Student: The target is a helix-turn-helix transcriptional regulator from Ruminococcus, possibly just one domain of it: MKQTGLESISKAAGVSSQHLCRLFRQTLNCRPMEYITKRNIQAAKMLLAETQKTIDQIAGETGFCDSSYFCKIFQRFESITPSQFRSIEQAL

The starting design is a 67-residue minibinder: SPPMSPAERRRAIAQIQSGIATLKETHAVLLERERREGGDDPDEAELIPILARMIRAAEAMLRELQQ

Predicted starting complex, target first:
Amino acid sequence: MKQTGLESISKAAGVSSQHLCRLFRQTLNCRPMEYITKRNIQAAKMLLAETQKTIDQIAGETGFCDSSYFCKIFQRFESITPSQFRSIEQAL
Amino acid sequence: SPPMSPAERRRAIAQIQSGIATLKETHAVLLERERREGGDDPDEAELIPILARMIRAAEAMLRELQQ
Repeated sequence: MKQTGLESISKAAGVSSQHLCRLFRQTLNCRPMEYITKRNIQAAKMLLAETQKTIDQIAGETGFCDSSYFCKIFQRFESITPSQFRSIEQAL
Repeated sequence: SPPMSPAERRRAIAQIQSGIATLKETHAVLLERERREGGDDPDEAELIPILARMIRAAEAMLRELQQ
């Protein structure tokens, strides 16, 4: 389970994953997990730039199941690793 | 089945808090779009109250975890 918070919430609210996905696609032009992932990566960038939290801590705090998956997804969005991003941002 | 460990509980709390923040941001975006554009989109009109319901459910889940 790569991203579990939204699934648990939708279940508790009585909303099927398929229905939620359709509404997000029609209204926001993206799937719910894509929207969440984008937001979580943006939050991770803030933490990388502004704190000394470990990559494992940032992954957990931004909703990723483990740091390996976090790094993979981060690189997909930013084209560099979280450690590289931190080094660049904190050098400025 | 053993109770949730402190580390598991902290992780669950962080995940729910992240979900609440995202749902509230999305809800606010759609409310602003509705105000600006007049609310013609039936899928938007359906999603807005669903997001509100999900926020309430998530807040209840968070309260339970923080007891």

How does it sit on the target?

Tutor: All the structures and binding outcomes we discuss are computed, not measured. The binder uses two helices. On helix 1, Thr22 and Thr26 lie against the target around Tyr35, and Glu25 forms a salt bridge with target Arg39. On helix 2, Asp43 and Glu46 pair with target Arg22, Leu47 and Leu51 cover target Phe24, and Met54 and Ala58 meet target Ile9. We compare each mutant of the binder with the parent, meaning the best design so far.

Student: Take Ala14Lys with Arg53Thr. Ala14, on helix 1, grazes target Glu61, and Arg53, on helix 2, hydrogen-bonds to the backbone of target Ala13. Where does this mutant stand relative to the parent?

Tutor: Far behind in predicted binding. No reliable pose emerges, so contacts cannot explain the drop, and neither mutation can be singled out.

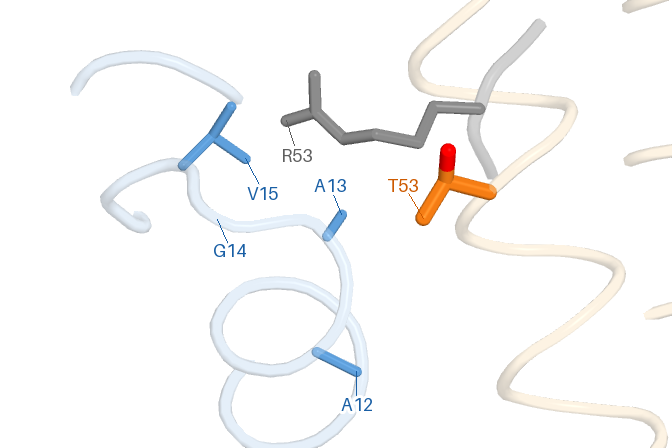
Arg53Thr beside target Ala13 and Gly14, with the old side chain gray, the new one orange and target residues blue. Dashes in these pictures mark polar contacts in a single prediction; the description keeps to bonds found in a majority of the models.

Student: Asp43 pairs with target Arg22, while Leu47 rests on target Leu23, Phe24 and Thr27. Does Asp43Trp with Leu47Tyr retain, exceed or fall short of the parent's binding?

Tutor: It is predicted to fall far short, with no dependable placement. Giving up a salt bridge while fitting two large rings into one patch may be too much.

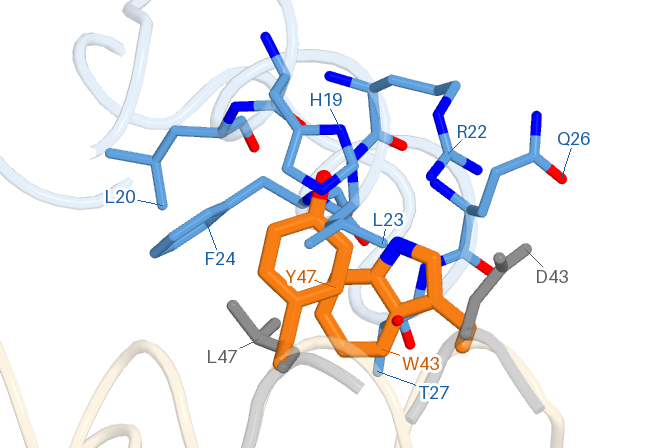
Asp43Trp and Leu47Tyr laid onto the parent's pose, near target Arg22, Leu23, Phe24 and Thr27.

Student: Glu44, on helix 2, only brushes target Thr27. Suppose I say Glu44Gln would impair recognition. True?

Tutor: Not true; predicted recognition improves, and this becomes the parent. Gln44 settles against target Thr27, and binder Glu46 gains packing with target His19. A neutral amide may be easier to tuck against the surface than a charged carboxylate.

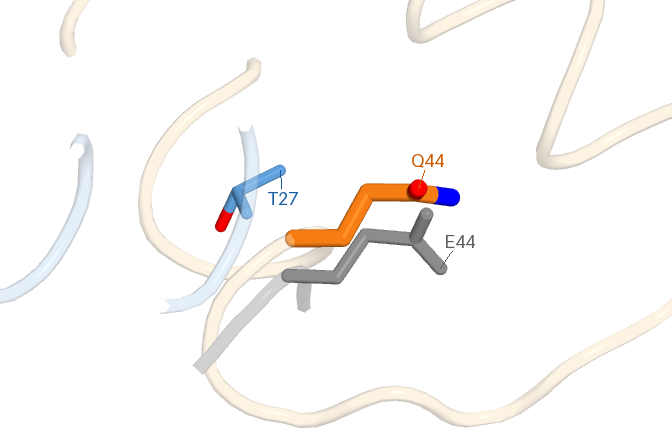
Glu44Gln beside target Thr27.

Student: Arg33, on helix 1, hydrogen-bonds to the backbone of target Thr27, and Ala58 sits against target Ile9. True or false: Arg33Tyr with Ala58His strengthens binding.

Tutor: False; computed binding is much weaker, and the pose is uncertain. Tyrosine may miss the backbone bond, or histidine may crowd a spot that fits alanine.

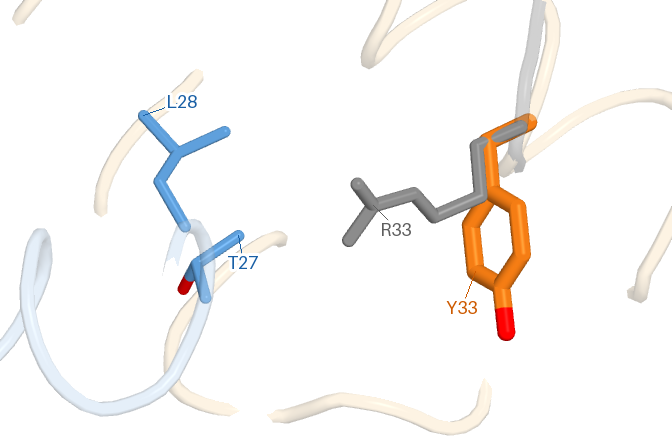
Arg33Tyr laid onto the parent's pose, near target Thr27 and Leu28.

Student: In the parent, Gln15 on helix 1 lies against Gly63 in a target loop. Does Gln15Lys leave binding better or worse?

Tutor: Worse, by prediction, so Gln15 stays. Lysine leaves that glycine and only skims target Thr4. Perhaps the neutral amide lies along the loop more comfortably than a long, charged side chain.

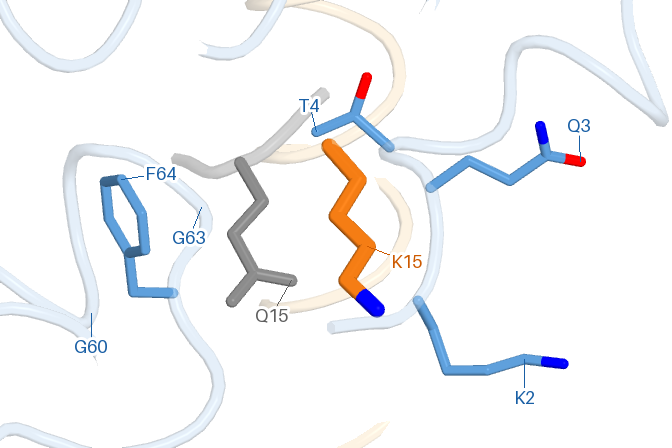
Gln15Lys among target Thr4, Gly60, Gly63 and Phe64.

Student: Further along helix 1, Ser18 hardly reaches target Asn40, and Gly19 grazes target Met1. Does Ser18Val with Gly19Leu help or hurt?

Tutor: It helps predicted binding, and both mutations carry forward. Val18 meets target Thr62, and Leu19 reaches target Ile9 and Ile36. They probably bury more nonpolar surface, and replacing glycine may steady the helix, though their shares cannot be separated.

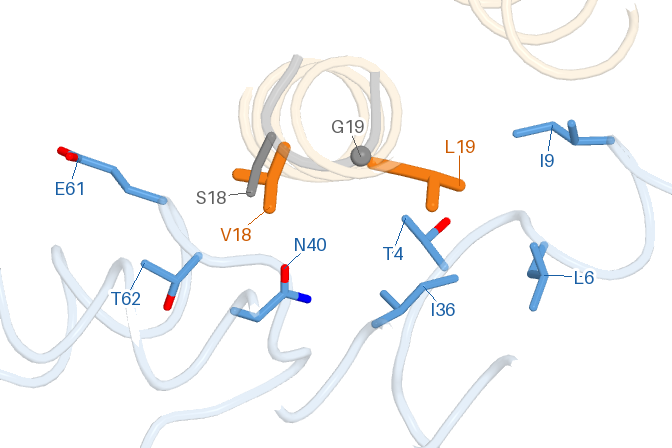
Ser18Val and Gly19Leu with target Ile9, Ile36, Asn40 and Thr62.

Student: Gln15 now touches target Thr4 and Gly63, while Ala57, on helix 2, skims target Ile9 and Ala12. Where does Gln15Lys with Ala57Leu stand?

Tutor: Behind the parent in modelled binding. Leu57 does lie against target Ala12 and Ala13, but Lys15 makes only glancing contacts. Lysine is a plausible cause, given its earlier result, while leucine's own effect is unknown.

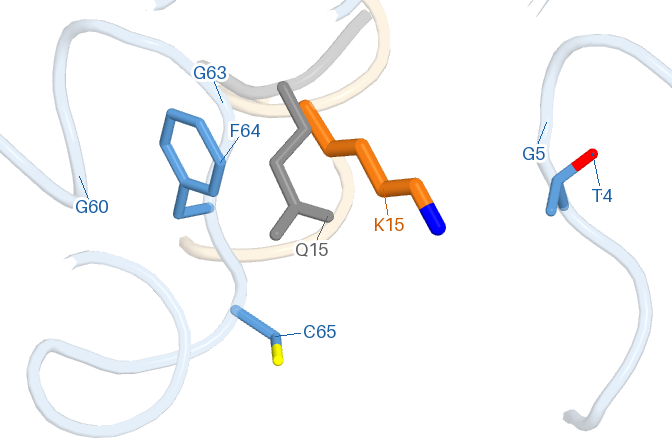
Gln15Lys near target Thr4, Gly5 and Gly63.

Student: Val29, on helix 1, has no lasting contact with the target. Does Val29Glu retain, exceed or fall short of the parent's binding?

Tutor: It exceeds it in the predictions and becomes the parent. Glu29 forms a salt bridge with target Arg39, and binder Arg11 picks up target Cys65. The likely gain is that an idle position now offers a complementary charge.

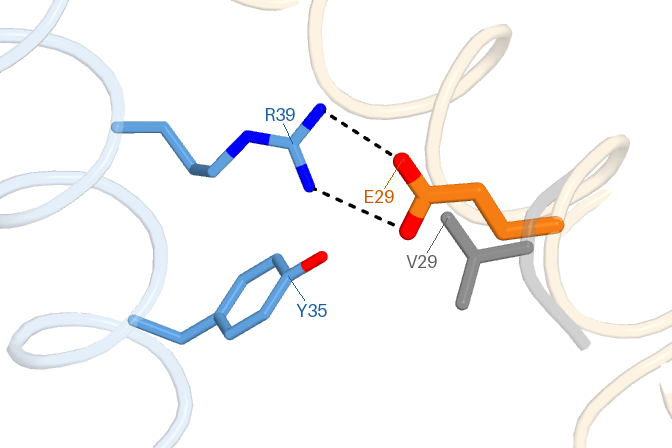
Val29Glu beside target Tyr35 and Arg39.

Student: Arg33 holds the backbone of target Thr27, and Leu51 leans on target Phe24. Arg33Trp with Leu51Thr would impair recognition. True?

Tutor: True, predicted recognition suffers badly, and no convincing pose appears. Tryptophan may not reproduce arginine's hydrogen bond, and the smaller, more polar threonine may cover the phenylalanine poorly.

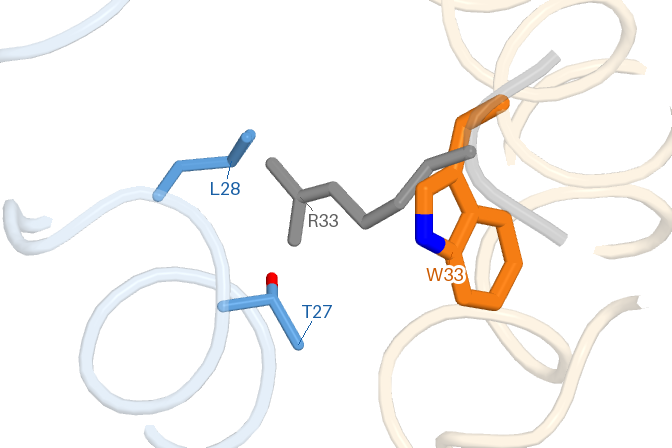
Arg33Trp near target Thr27 and Leu28.

Student: Back to Glu29, which pairs with target Arg39. True or false: Glu29Tyr strengthens binding.

Tutor: False; binding is expected to weaken, so glutamate stays. Tyr29 finds target Leu28 but gives up the salt bridge. Since glutamate outperforms both valine and tyrosine, charge seems more useful here than nonpolar bulk.

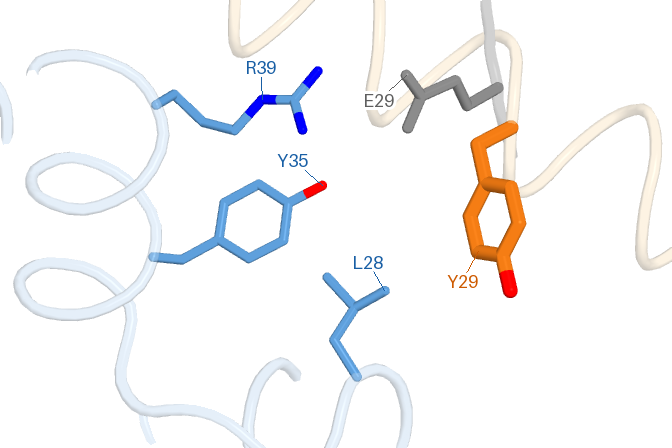
Glu29Tyr with target Leu28, Tyr35 and Arg39.

Student: The binder's Leu23, within helix 1, now just grazes target Ile36. Does Leu23Pro leave binding better or worse?

Tutor: Far worse, as modelled. Pro23 makes no stable contact, binder Gln15 loses target Gly63, and binder Arg33 loses its backbone bond. Proline lacks the amide hydrogen a helix needs, so it probably distorts helix 1, with effects well beyond its own position.

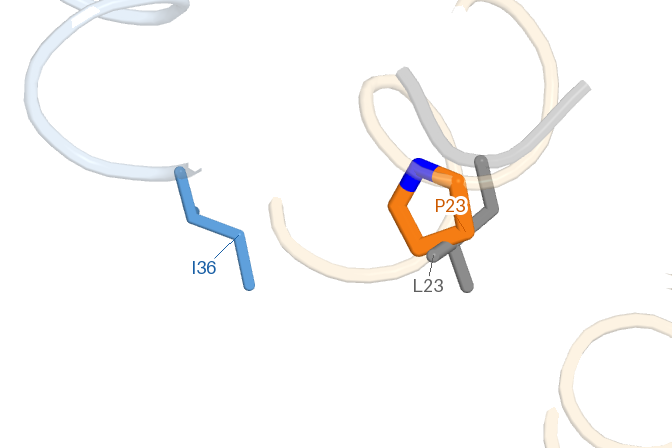
Leu23Pro near target Ile36.

Student: Leu30, on helix 1, rests on target Thr27, and Ala57 still skims target Ile9 and Ala12. Does Leu30Ala with Ala57Leu help or hurt?

Tutor: It hurts predicted binding severely, leaving no trustworthy pose. Shortening Leu30 may remove useful packing. Both mutants containing Leu57 lose ground, but each carries another mutation, so the blame remains open.

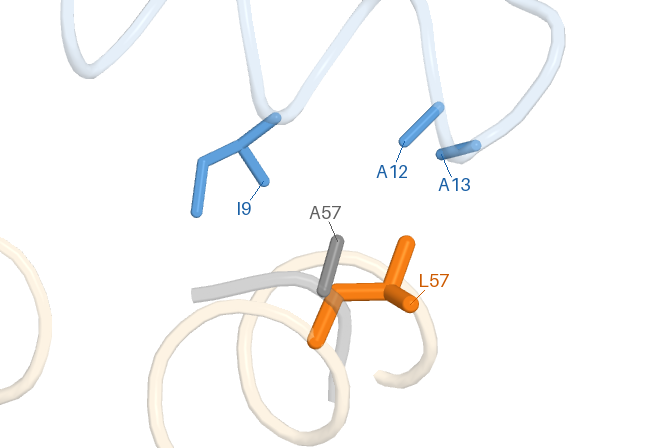
Ala57Leu beside target Ile9, Ala12 and Ala13.

Student: Besides pairing with target Arg22, Asp43 touches target Leu23 and Gln26, and Leu51 covers target Phe24. Where does Asp43Thr with Leu51Arg stand?

Tutor: Far behind the parent in computed binding, without a settled pose. Threonine cannot make the salt bridge, and arginine brings a charge to a nonpolar patch. Either could account for it.

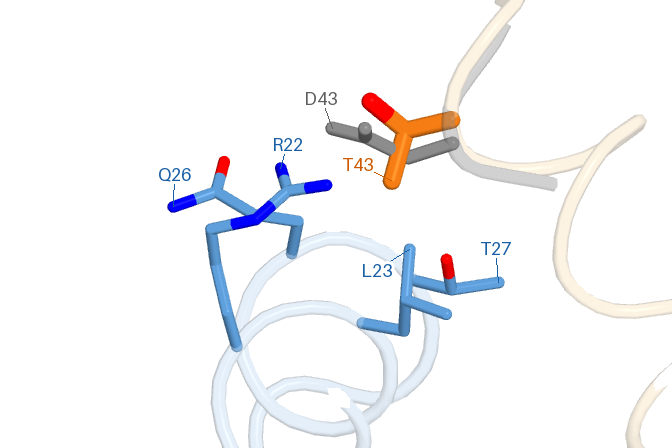
Asp43Thr laid onto the parent's pose, near target Arg22, Leu23 and Gln26.

Student: Ala14 now brushes target Gly60, and Thr26 both touches and hydrogen-bonds to target Tyr35. Does Ala14Gln with Thr26Ile retain, exceed or fall short of the parent's binding?

Tutor: It is predicted to exceed it, and both mutations are kept. Gln14 rests on target Gly60, and Ile26 spans target Tyr35 and Arg39. Binder Glu29 now hydrogen-bonds to that tyrosine, and binder Thr22 to target Asn40. The pair may win by adding packing while the tyrosine keeps a polar partner.

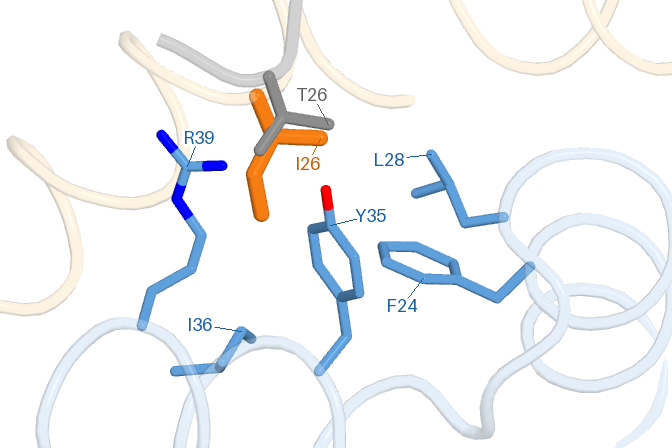
Thr26Ile among target Phe24, Tyr35, Ile36 and Arg39.

Student: Leu51 still sits on target Phe24. True or false: Leu51Phe strengthens binding.

Tutor: False; modelled binding gets much weaker. Phe51 still touches target Phe24, but binder Leu47 loses that ring, binder Leu30 loses target Thr27, and binder Glu46 loses its salt bridge to target Arg22. The larger side chain seems to push its neighbors out of place.

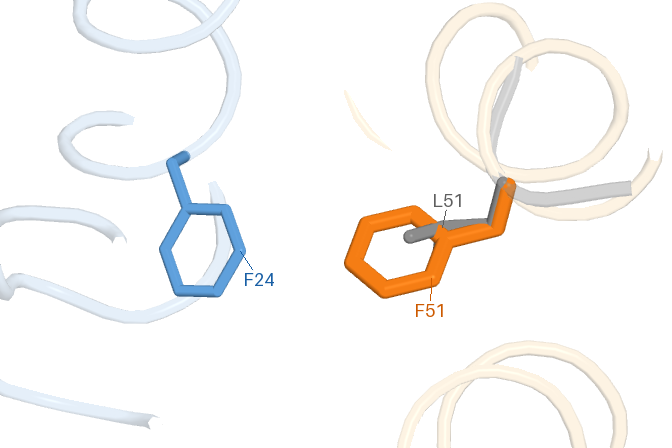
Leu51Phe beside target Phe24.

Student: Met54 nestles among target Ile9, Ser10, Ala13 and Leu20. Does Met54Leu leave binding better or worse?

Tutor: Neither; predicted binding is about equal, and the parent stays. Leu54 keeps those contacts except target Ala13, which binder Ala57 picks up. The site apparently accepts either of these similarly sized hydrophobic residues.

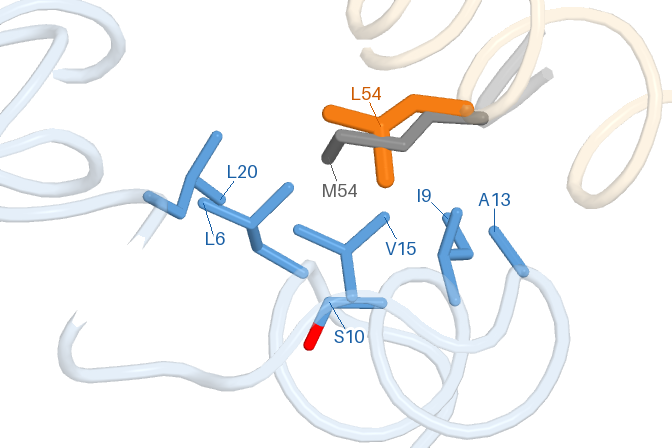
Met54Leu among target Ile9, Ser10, Ala13 and Leu20.

Student: Arg53 donates a hydrogen bond to the backbone of target Ala13. Does Arg53His help or hurt?

Tutor: Neither, in the predictions, so Arg53 remains. His53 lies against that alanine without the hydrogen bond. Either the bond contributes little or the ring's packing makes up for it.

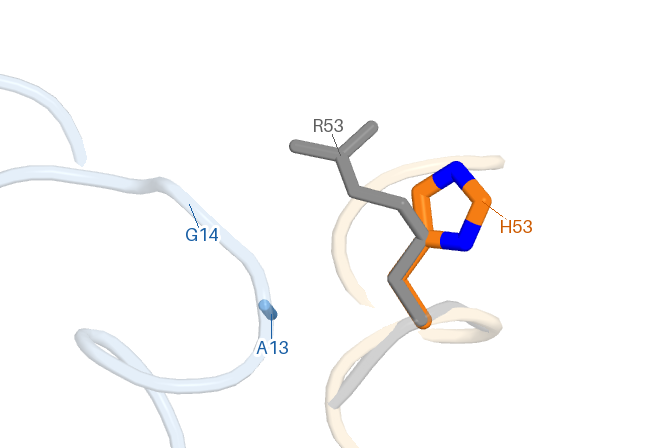
Arg53His beside target Ala13 and Gly14.

Student: Ile26 lies across target Tyr35 and Arg39. Where does Ile26Val stand relative to the parent?

Tutor: Behind it in predicted binding. Valine keeps the tyrosine but no longer reaches the arginine. Both residues are branched and nonpolar, so isoleucine's extra carbon probably supplies useful reach.

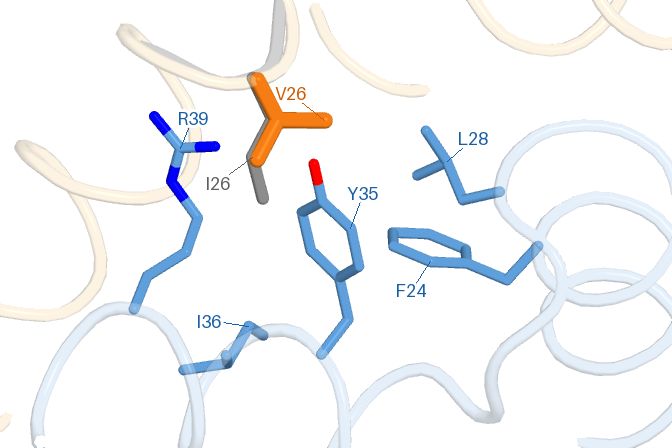
Ile26Val with target Tyr35, Ile36 and Arg39.

Student: Ile50, on helix 2, touches target Val15, and Met54 occupies its site by target Ile9 and Leu20. Does Ile50Val with Met54Leu retain, exceed or fall short of the parent's binding?

Tutor: It is expected to retain it, and neither mutation is adopted. Val50 touches target Val15 and Leu23, while Leu54 again keeps target Ile9, Ser10 and Leu20 but loses Ala13. This stretch seems to absorb conservative swaps through small adjustments.

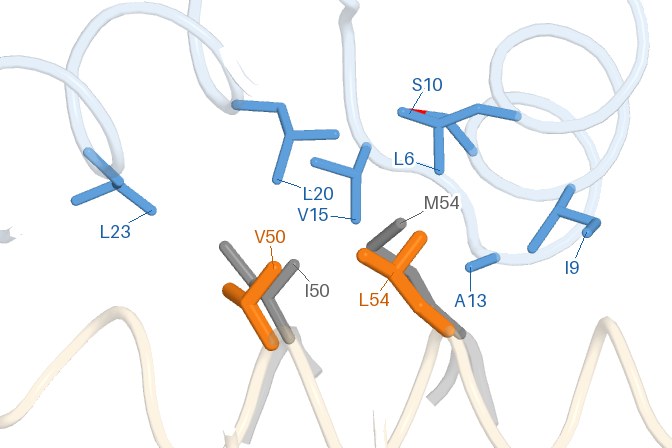
Ile50Val and Met54Leu with target Ile9, Val15, Leu20 and Leu23.

Student: Which design comes out best overall?

Tutor: The one carrying Ala14Gln, Ser18Val, Gly19Leu, Thr26Ile, Val29Glu and Glu44Gln. Its predicted binding is far better than the starting design's, and its interface is modelled with confidence. Its sequence is: SPPMSPAERRRAIQQIQVLIATLKEIHAELLERERREGGDDPDQAELIPILARMIRAAEAMLRELQQ

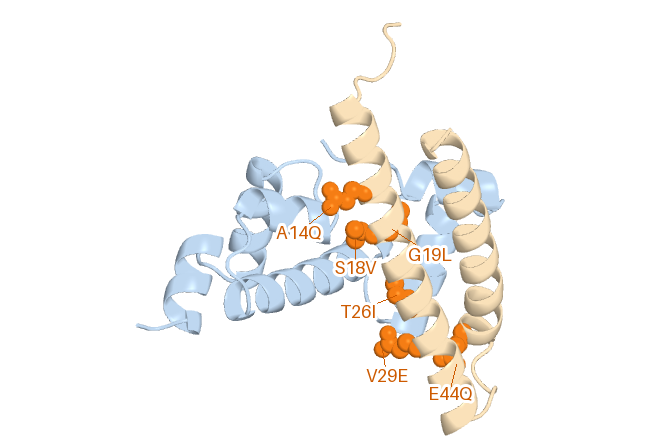
The whole final complex, with the target pale blue, the binder pale orange and side chains that differ from the start as orange spheres.

Student: So what does this target want from a binder?

Tutor: The predictions favor a fitted nonpolar core with acidic partners for the target's arginines. On helix 1, that means Val18 and Leu19 against target Thr62, Ile9 and Ile36, and isoleucine at position 26 across target Tyr35 and Arg39. Binder Glu25 and Glu29 pair with that arginine, while Arg33 holds the backbone of target Thr27. On helix 2, Asp43 and Glu46 meet target Arg22, Leu47 and Leu51 cover target Phe24, and methionine or leucine serves at position 54. Neutral glutamines suit binder positions 15 and 44, and perhaps 14, while positions 50 and 53 allow some latitude.

The predictions disfavor proline within helix 1, lysine at 15, a shorter side chain at 26, losing the acid at 29 and phenylalanine at 51. Replacing binder Leu30, Arg33, Asp43, Leu47 or Ala58 also looks risky, although that evidence comes only from paired mutations.